Side-chain requirements of a minibinder for a phage Fe2OG dioxygenase

The starting design is a 69-residue minibinder that lays a strand and a helix against the Fe2OG dioxygenase domain-containing protein of Synechococcus phage ACG-2014b. All structures here are computed, and each change in binding is a prediction rather than a measurement.

Target sequence: MILWYGNFKLDDDTVLPLVDKLKSITSTRDKLNKLRSSYYLTNAQRPERILDSFYEEIIKGATIDLGVHHRSQYKIPYWMQVYTTDMKSHHGYHDHFDADTQLSWVHFVRPTKEKRFCFVDSNGNKTFPNQQNEGDFILFPSWAPHEVEVNTSDDERIIIAGNIMFSALDLIAPNSDVLLKTSRRHNVEEIKNGQTIHLWVTTDYEGL

Starting design: MKRRVTINVLYGDTRLVFLLQYNERDEAERLRVTVRAGGREYKYRYDGITEEKAYLIIFLFIYYYVYLQ

Predicted starting complex, target first:
């Protein structure tokens, strides 16, 4: 499910003050699943917003690699999550998909040794990506269901998660008429790895 | 009358089917996605979408299941 990945480490001088501030403005009374999160805070309250330029540069690099045209317009809302050791902290099955959210990402700021993040298919099968070591950043489709398993480690698990929300999208698909013109072609054939990609479009009408 | 656009993609054992449904004003309103890959079938429903967002979703499914594999 991973579309793009990289590694971007944050040092303790950056991370630890953000965690301390998040804990000071979120209380255990506010969290039923014992997760400390900035997701529901206003932008002015979010301590991690000092990282705006850091994530803007990462997302710019990712969008270039994915073939997103420079005239595209998007927002990158993001939030911080701390899975504490003194509780059964976890994040159940979910996705980020709605009409405005197309891409999602996770930055493993201080992961546990055990892989806790997984993608979940419609049959309940779990896939744990290898790219969840310290500093790993993964980008995936917003429709990819995922969860975080219970933190049983002696160490706190810290992630920053976000979305890429396109208000205007234009794609520079990598050398493919199929990707560039999917909606405007009736039949397209392209060879990939010795196999034919066949795309065709039909139109009909309902209502009467 | 409501227009429906069906987009089919075949690549090896992978099949993607996208059904884009329009309202009476010919505005996109609904996308249905069926994916058959790795011997499994997955279905996705997207309501209240624009045509631009629908084609982004279609592009991401094709890119992931066909080009990244």
């Amino acid at each position: 499910m991973i579309l793009w990945y990289g590694n971007f480490k944050l040092d303790d001088d950056t991370v630890l003050p953000l965690v301390d501030k998040l804990k000071s403005i979120t209380s255990t009374r506010d969290k039923l699943n014992k997760l400390r999160s900035s997701y529901y805070l206003t932008n002015a309250q979010r301590p991690e917003r000092i990282l705006d330029s850091f994530y803007e540069e990462i997302i710019k690099g990712a969008t270039i690699d994915l073939g997103v045209h420079h005239r595209s317009q998007y927002k990158i809302p993001y939030w911080m999550q701390v899975y504490t050791t003194d509780m059964k902290s976890h994040h159940g099955y979910h996705d980020h998909f709605d009409a405005d959210t197309q891409l999602s990402w996770v930055h493993f700021v201080r992961p546990t040794k055990e892989k806790r993040f997984c993608f979940v298919d419609s049959n309940g099968n779990k896939t744990f990506p290898n790219q969840q070591n310290e500093g790993d950043f993964i980008l995936f489709p917003s429709w990819a269901p995922h969860e975080v398993e219970v933190n049983t480690s002696d160490d706190e698990r810290i992630i920053i998660a976000g979305n890429i929300m396109f208000s205007a999208l234009d794609l520079i698909a990598p050398n493919s008429d199929v990707l560039l013109k999917t909606s405007r072609r009736h039949n397209v054939e392209e060879i990939k790895n010795g196999q034919t990609i066949h795309l065709w479009v039909t139109t009909d009408y309902e209502g009467l | 009358m409501k227009r429906r656009v069906t987009i089919n993609v075949l690549y090896g054992d992978t099949r993607l089917v996208f059904l884009l449904q329009y309202n009476e004003r010919d505005e996109a309103e609904r996308l249905r996605v069926t994916v058959r890959a790795g011997g499994r079938e997955y279905k996705y429903r997207y309501d209240g979408i624009t045509e631009e967002k629908a084609y982004l979703i279609i592009f991401l499914f094709i890119y992931y299941y066909v080009y990244l594999q």

The binder's first strand runs antiparallel to target residues His198 to Glu206, joined to them by backbone hydrogen bonds. Its helix covers a largely hydrophobic surface that includes target Leu3, Leu171, Leu179 and Ile197, while its fourth strand reaches target Phe97 and Trp143. Each round makes a mutation in the binder and compares the result with the incumbent, the best design so far.

(1) Ile62Val, in the helix, is predicted to leave binding about the same. Both side chains pack against target Leu179, so the extra carbon of isoleucine appears dispensable. Small contact gains elsewhere bring no clear advantage, and the starting design remains the incumbent.

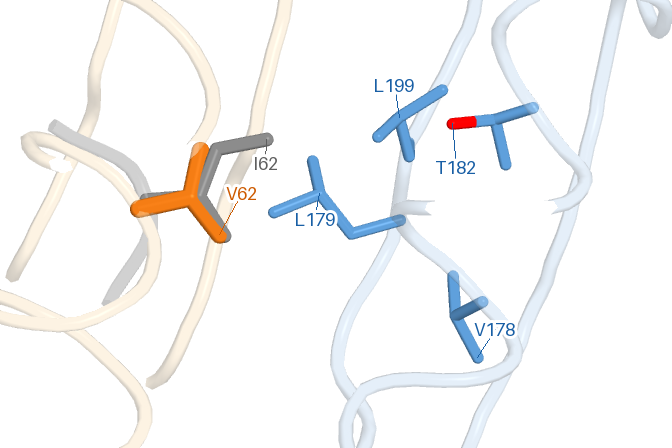
Ile62Val near target Val178, Leu179, Thr182 and Leu199, with the old side chain in gray, the new one in orange and target residues in blue. Here and below, any dashes link polar atoms that lie close in one sampled model; the text follows the consensus of the predictions, so the two can differ.

(2) Tyr46Phe, on the fourth strand, is expected to enhance affinity. Either ring rests against target Phe97 and Trp143, and binder Phe59 now also reaches target Leu180. The tyrosine hydroxyl makes no hydrogen bond to the target, so removing it may avoid the cost of burying a polar group in an aromatic patch. Phe46 is carried forward.

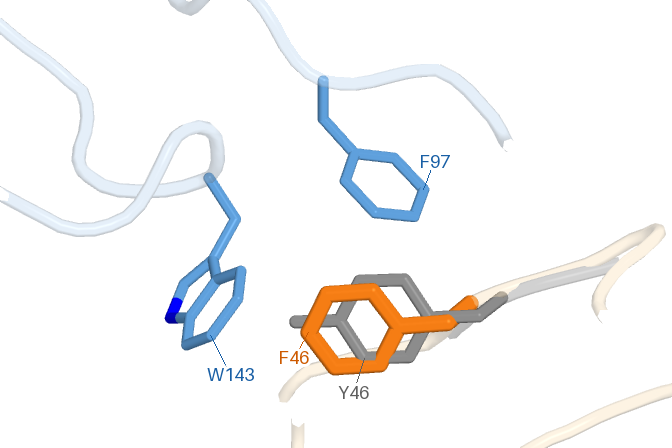
Tyr46Phe beside target Phe97 and Trp143.

(3) Phe59Tyr, in the helix, is predicted to boost binding. The ring keeps target Leu171, exchanges Ala173 and Leu180 for Leu179, and gains a hydrogen bond to the backbone of target Leu66. This hydroxyl has a partner, which plausibly outweighs the loss of a hydrogen bond from binder Lys53 to the backbone of target Phe166. Tyr59 joins the incumbent.

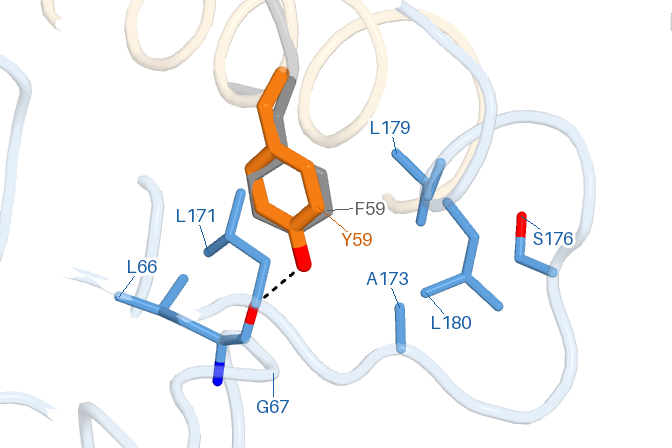
Phe59Tyr among target Leu66, Leu171, Ala173, Leu179 and Leu180.

(4) With Val66Tyr, late in the helix, affinity is expected to fall sharply. Valine packs against target Ile197, whereas tyrosine offers only a backbone hydrogen bond to target Lys192. Binder Tyr67 also loses Ile197, and binder Ile7 loses target Leu199. The ring is probably too bulky for the junction of helix and strand, and Val66 stays.

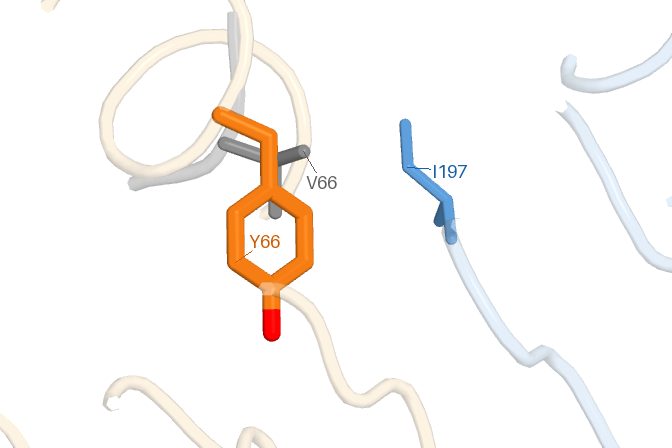
Val66Tyr next to target Ile197.

(5) Phe61Met, in the helix, is predicted to diminish binding severely. Phenylalanine lies against target Met1 and Trp143, but the variant cannot be placed reliably on the target, so its contacts are unknown. A flexible chain may be a poor substitute for a flat ring here. The mutation is dropped.

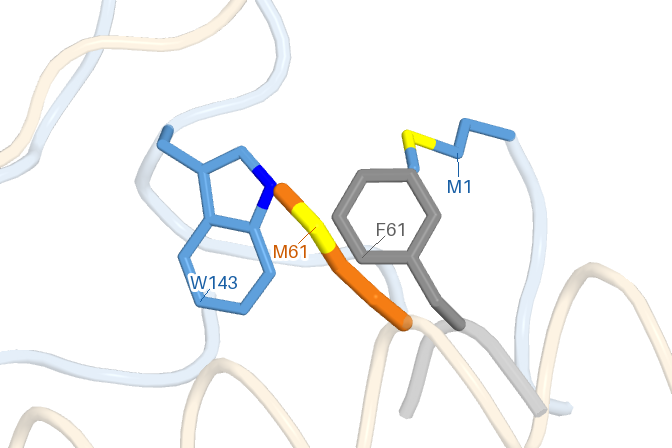
Phe61Met with target Met1 and Trp143.

(6) For Ile49Leu, in the loop before the helix, the prediction is a large reduction in affinity. Isoleucine only grazes target Phe97, and the leucine variant has no dependable bound position. So slight a contact does not explain the loss, although the change in branching might disturb the loop. Ile49 is retained.

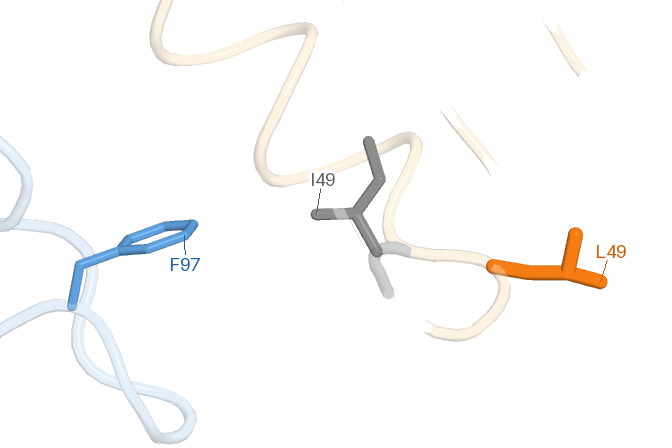
Ile49Leu near target Phe97, with the variant laid onto the earlier design's pose.

(7) Met1Gln, at the binder's amino terminus, is expected to enhance affinity. Methionine touches target Tyr205 and Leu208, and glutamine keeps only Tyr205. Farther away, binder Lys53 gains target Gln102 and binder Tyr59 gains target Ala173. A polar residue may suit the chain end, though the local contacts give no clear reason for the gain. Gln1 enters the incumbent.

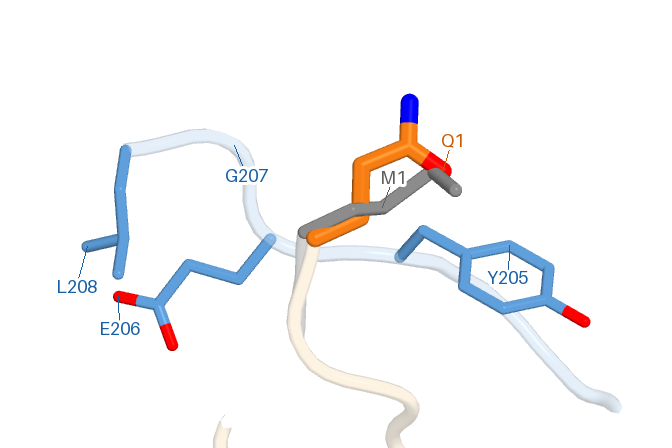
Met1Gln alongside target Tyr205 to Leu208.

(8) Phe46Tyr, which restores the original residue, is predicted to diminish binding greatly. The phenylalanine sits on target Phe97 and Trp143, while the variant's placement is uncertain. The direction agrees with round 2, but the severity is unexplained, since the starting design accommodates Tyr46. The incumbent keeps Phe46.

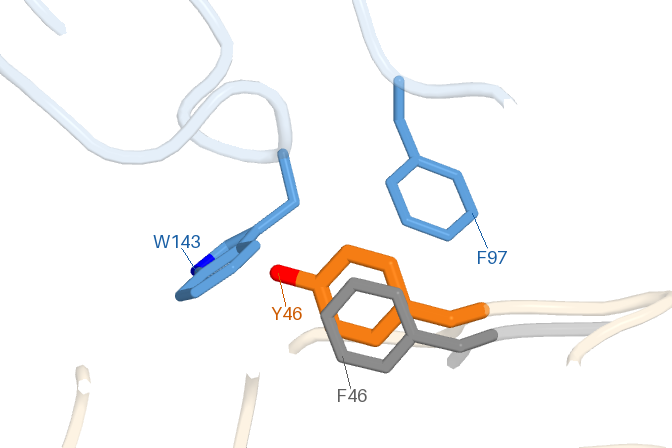
Phe46Tyr against target Phe97 and Trp143.

(9) Leu10Arg, on the first strand, is expected to have little effect on affinity. The backbone hydrogen bond to target His198 survives, although packing on target Trp200 disappears, as does that of binder Arg4 on target Glu206. Strand pairing seems to matter more here than the side chain. Leu10 stays.

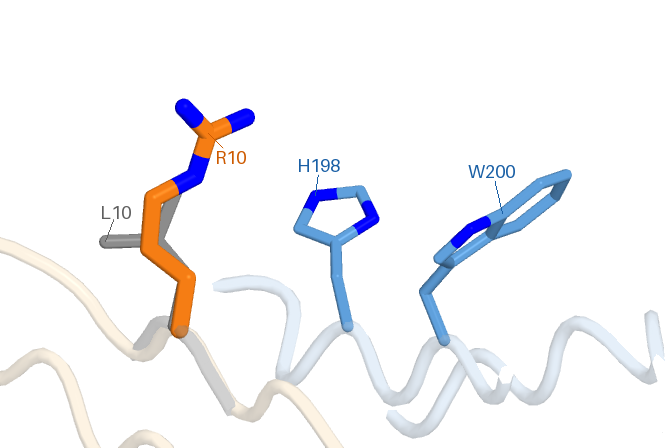
Leu10Arg by target His198 and Trp200.

(10) Tyr67Ile, near the end of the helix, is expected to reduce affinity. Tyrosine hydrogen-bonds to target Ser176 and Glu190 and also packs against Leu179, Lys192 and Ile197. Isoleucine manages only a backbone hydrogen bond to Lys192, and binder residues 55, 59 and 60 lose contacts too. New backbone hydrogen bonds from binder Gln69 apparently cannot compensate for the ring and its hydroxyl, so Tyr67 is kept.

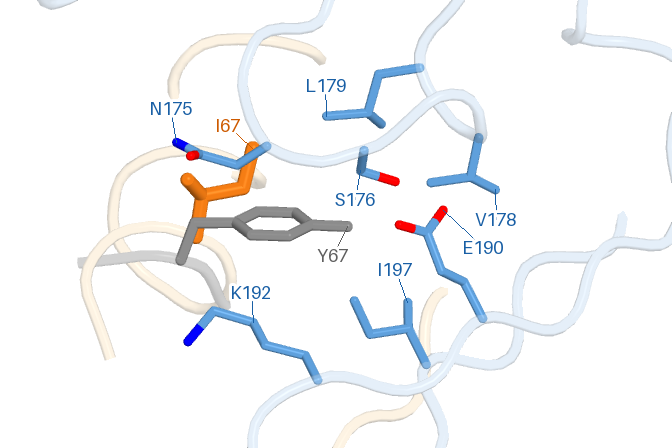
Tyr67Ile among target Ser176, Leu179, Glu190, Lys192 and Ile197.

(11) With Phe61Ala, predicted binding drops steeply. Alanine loses the packing on target Met1 and Trp143 and finds no lasting contact in its place. Taken with round 5, this suggests that the site needs the size and shape of a ring. Phe61 remains.

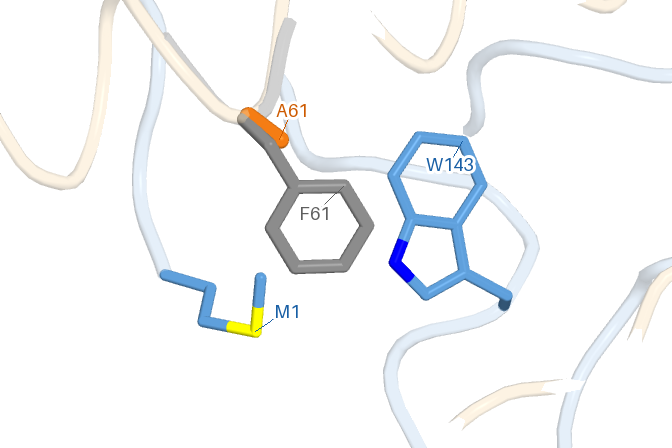
Phe61Ala facing target Met1 and Trp143.

(12) Glu41Asp, on the fourth strand, is expected to reduce affinity greatly. Glutamate merely brushes target Asn123, and the variant yields no trustworthy complex. The charge is unchanged, and the interface offers no explanation. Aspartate's poorer fit to strands is one possibility, and Glu41 is retained.

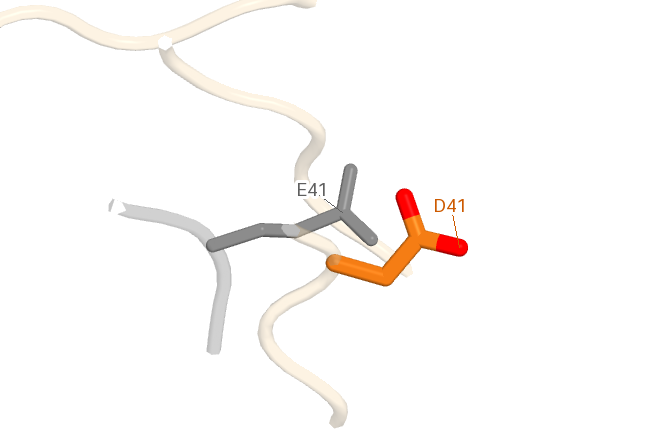
Glu41Asp, with the variant laid onto the earlier design's pose and no target residue close enough to draw.

(13) For Tyr64Ser, in the helix, binding is predicted to diminish drastically. Tyrosine covers target Met1, Ile2 and Leu3, whereas the serine variant has no reliable pose. A small polar side chain would presumably leave this hydrophobic stretch uncovered. The incumbent is unchanged.

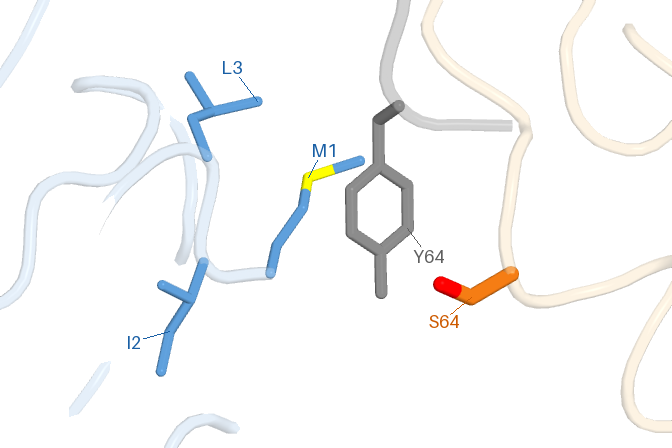
Tyr64Ser near target Met1, Ile2 and Leu3, with the variant laid onto the earlier design's pose.

(14) Glu24Val, in a loop, leaves predicted affinity essentially level. Neither residue maintains contact with the target, which probably explains why exchanging a charge for a hydrophobic group matters so little. Glu24 stays.

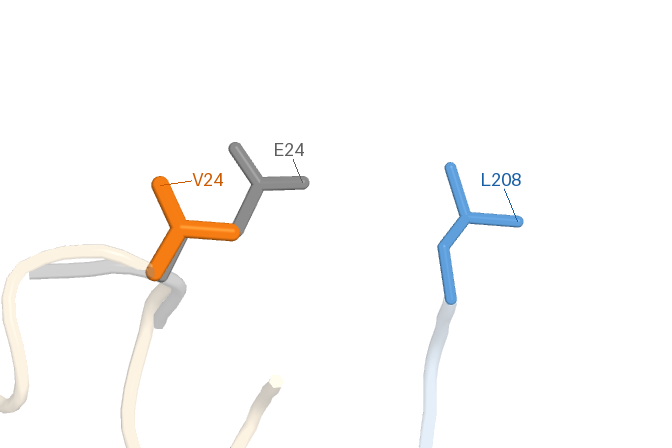
Glu24Val with target Leu208.

(15) Tyr64Phe is predicted to diminish binding by a wide margin. The ring keeps target Leu3 but trades Met1 and Ile2 for Leu103 and Trp143, while binder Tyr59 loses target Ala173. The hydroxyl may help to hold the ring by the target's amino terminus: it bonds to the Met1 backbone in the starting design, though that bond is not seen in the incumbent. With round 13, this implies that neither a ring nor a hydroxyl suffices alone. Tyr64 is kept.

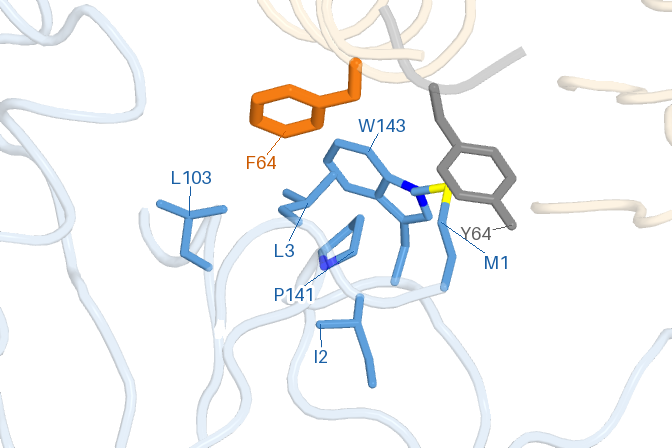
Tyr64Phe among target Met1, Ile2, Leu3, Leu103 and Trp143.

(16) Glu41His is expected to reduce affinity, though less than aspartate does. The glancing contact with target Asn123 vanishes and nothing replaces it. Both substitutions at this position may act through the binder's own structure, but the contacts cannot settle this. Glu41 remains.

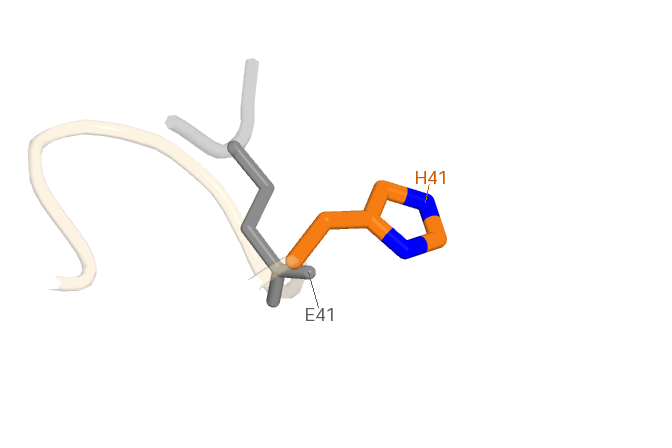
Glu41His, with the old binder laid onto the new pose and no target residue close enough to draw.

The best design overall is the incumbent from round 7, Met1Gln/Tyr46Phe/Phe59Tyr. Its interface is modelled with confidence, and it is predicted to bind far better than the starting design.

Final design: QKRRVTINVLYGDTRLVFLLQYNERDEAERLRVTVRAGGREYKYRFDGITEEKAYLIIYLFIYYYVYLQ

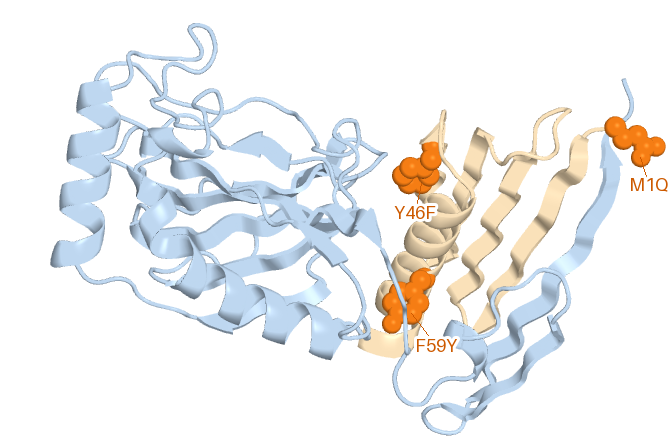
The final complex, with the target in pale blue, the binder in pale orange and the side chains that differ from the start as orange spheres.

For this target, the predictions favor a strand paired along target His198 to Glu206, supported by a helix rich in aromatic residues. On the binder, they favor phenylalanine at 46 and 61, both against target Trp143. Tyrosine is preferred at 59, where it bonds to the backbone of target Leu66, at 64, over the target's amino terminus, and at 67, where it bonds to target Ser176 and Glu190. Compact valine suits position 66 beside target Ile197, and glutamine is preferred to methionine at position 1. Positions 10, 24 and 62 tolerate the substitutions tried.

The changes to avoid are a hydroxyl at 46, a bulky ring at 66, loss of the ring at 61, and loss of tyrosine at 64 or 67. Binder Glu41 and Ile49 are also best preserved, since even conservative replacements are predicted to be costly despite their slight contact with the target.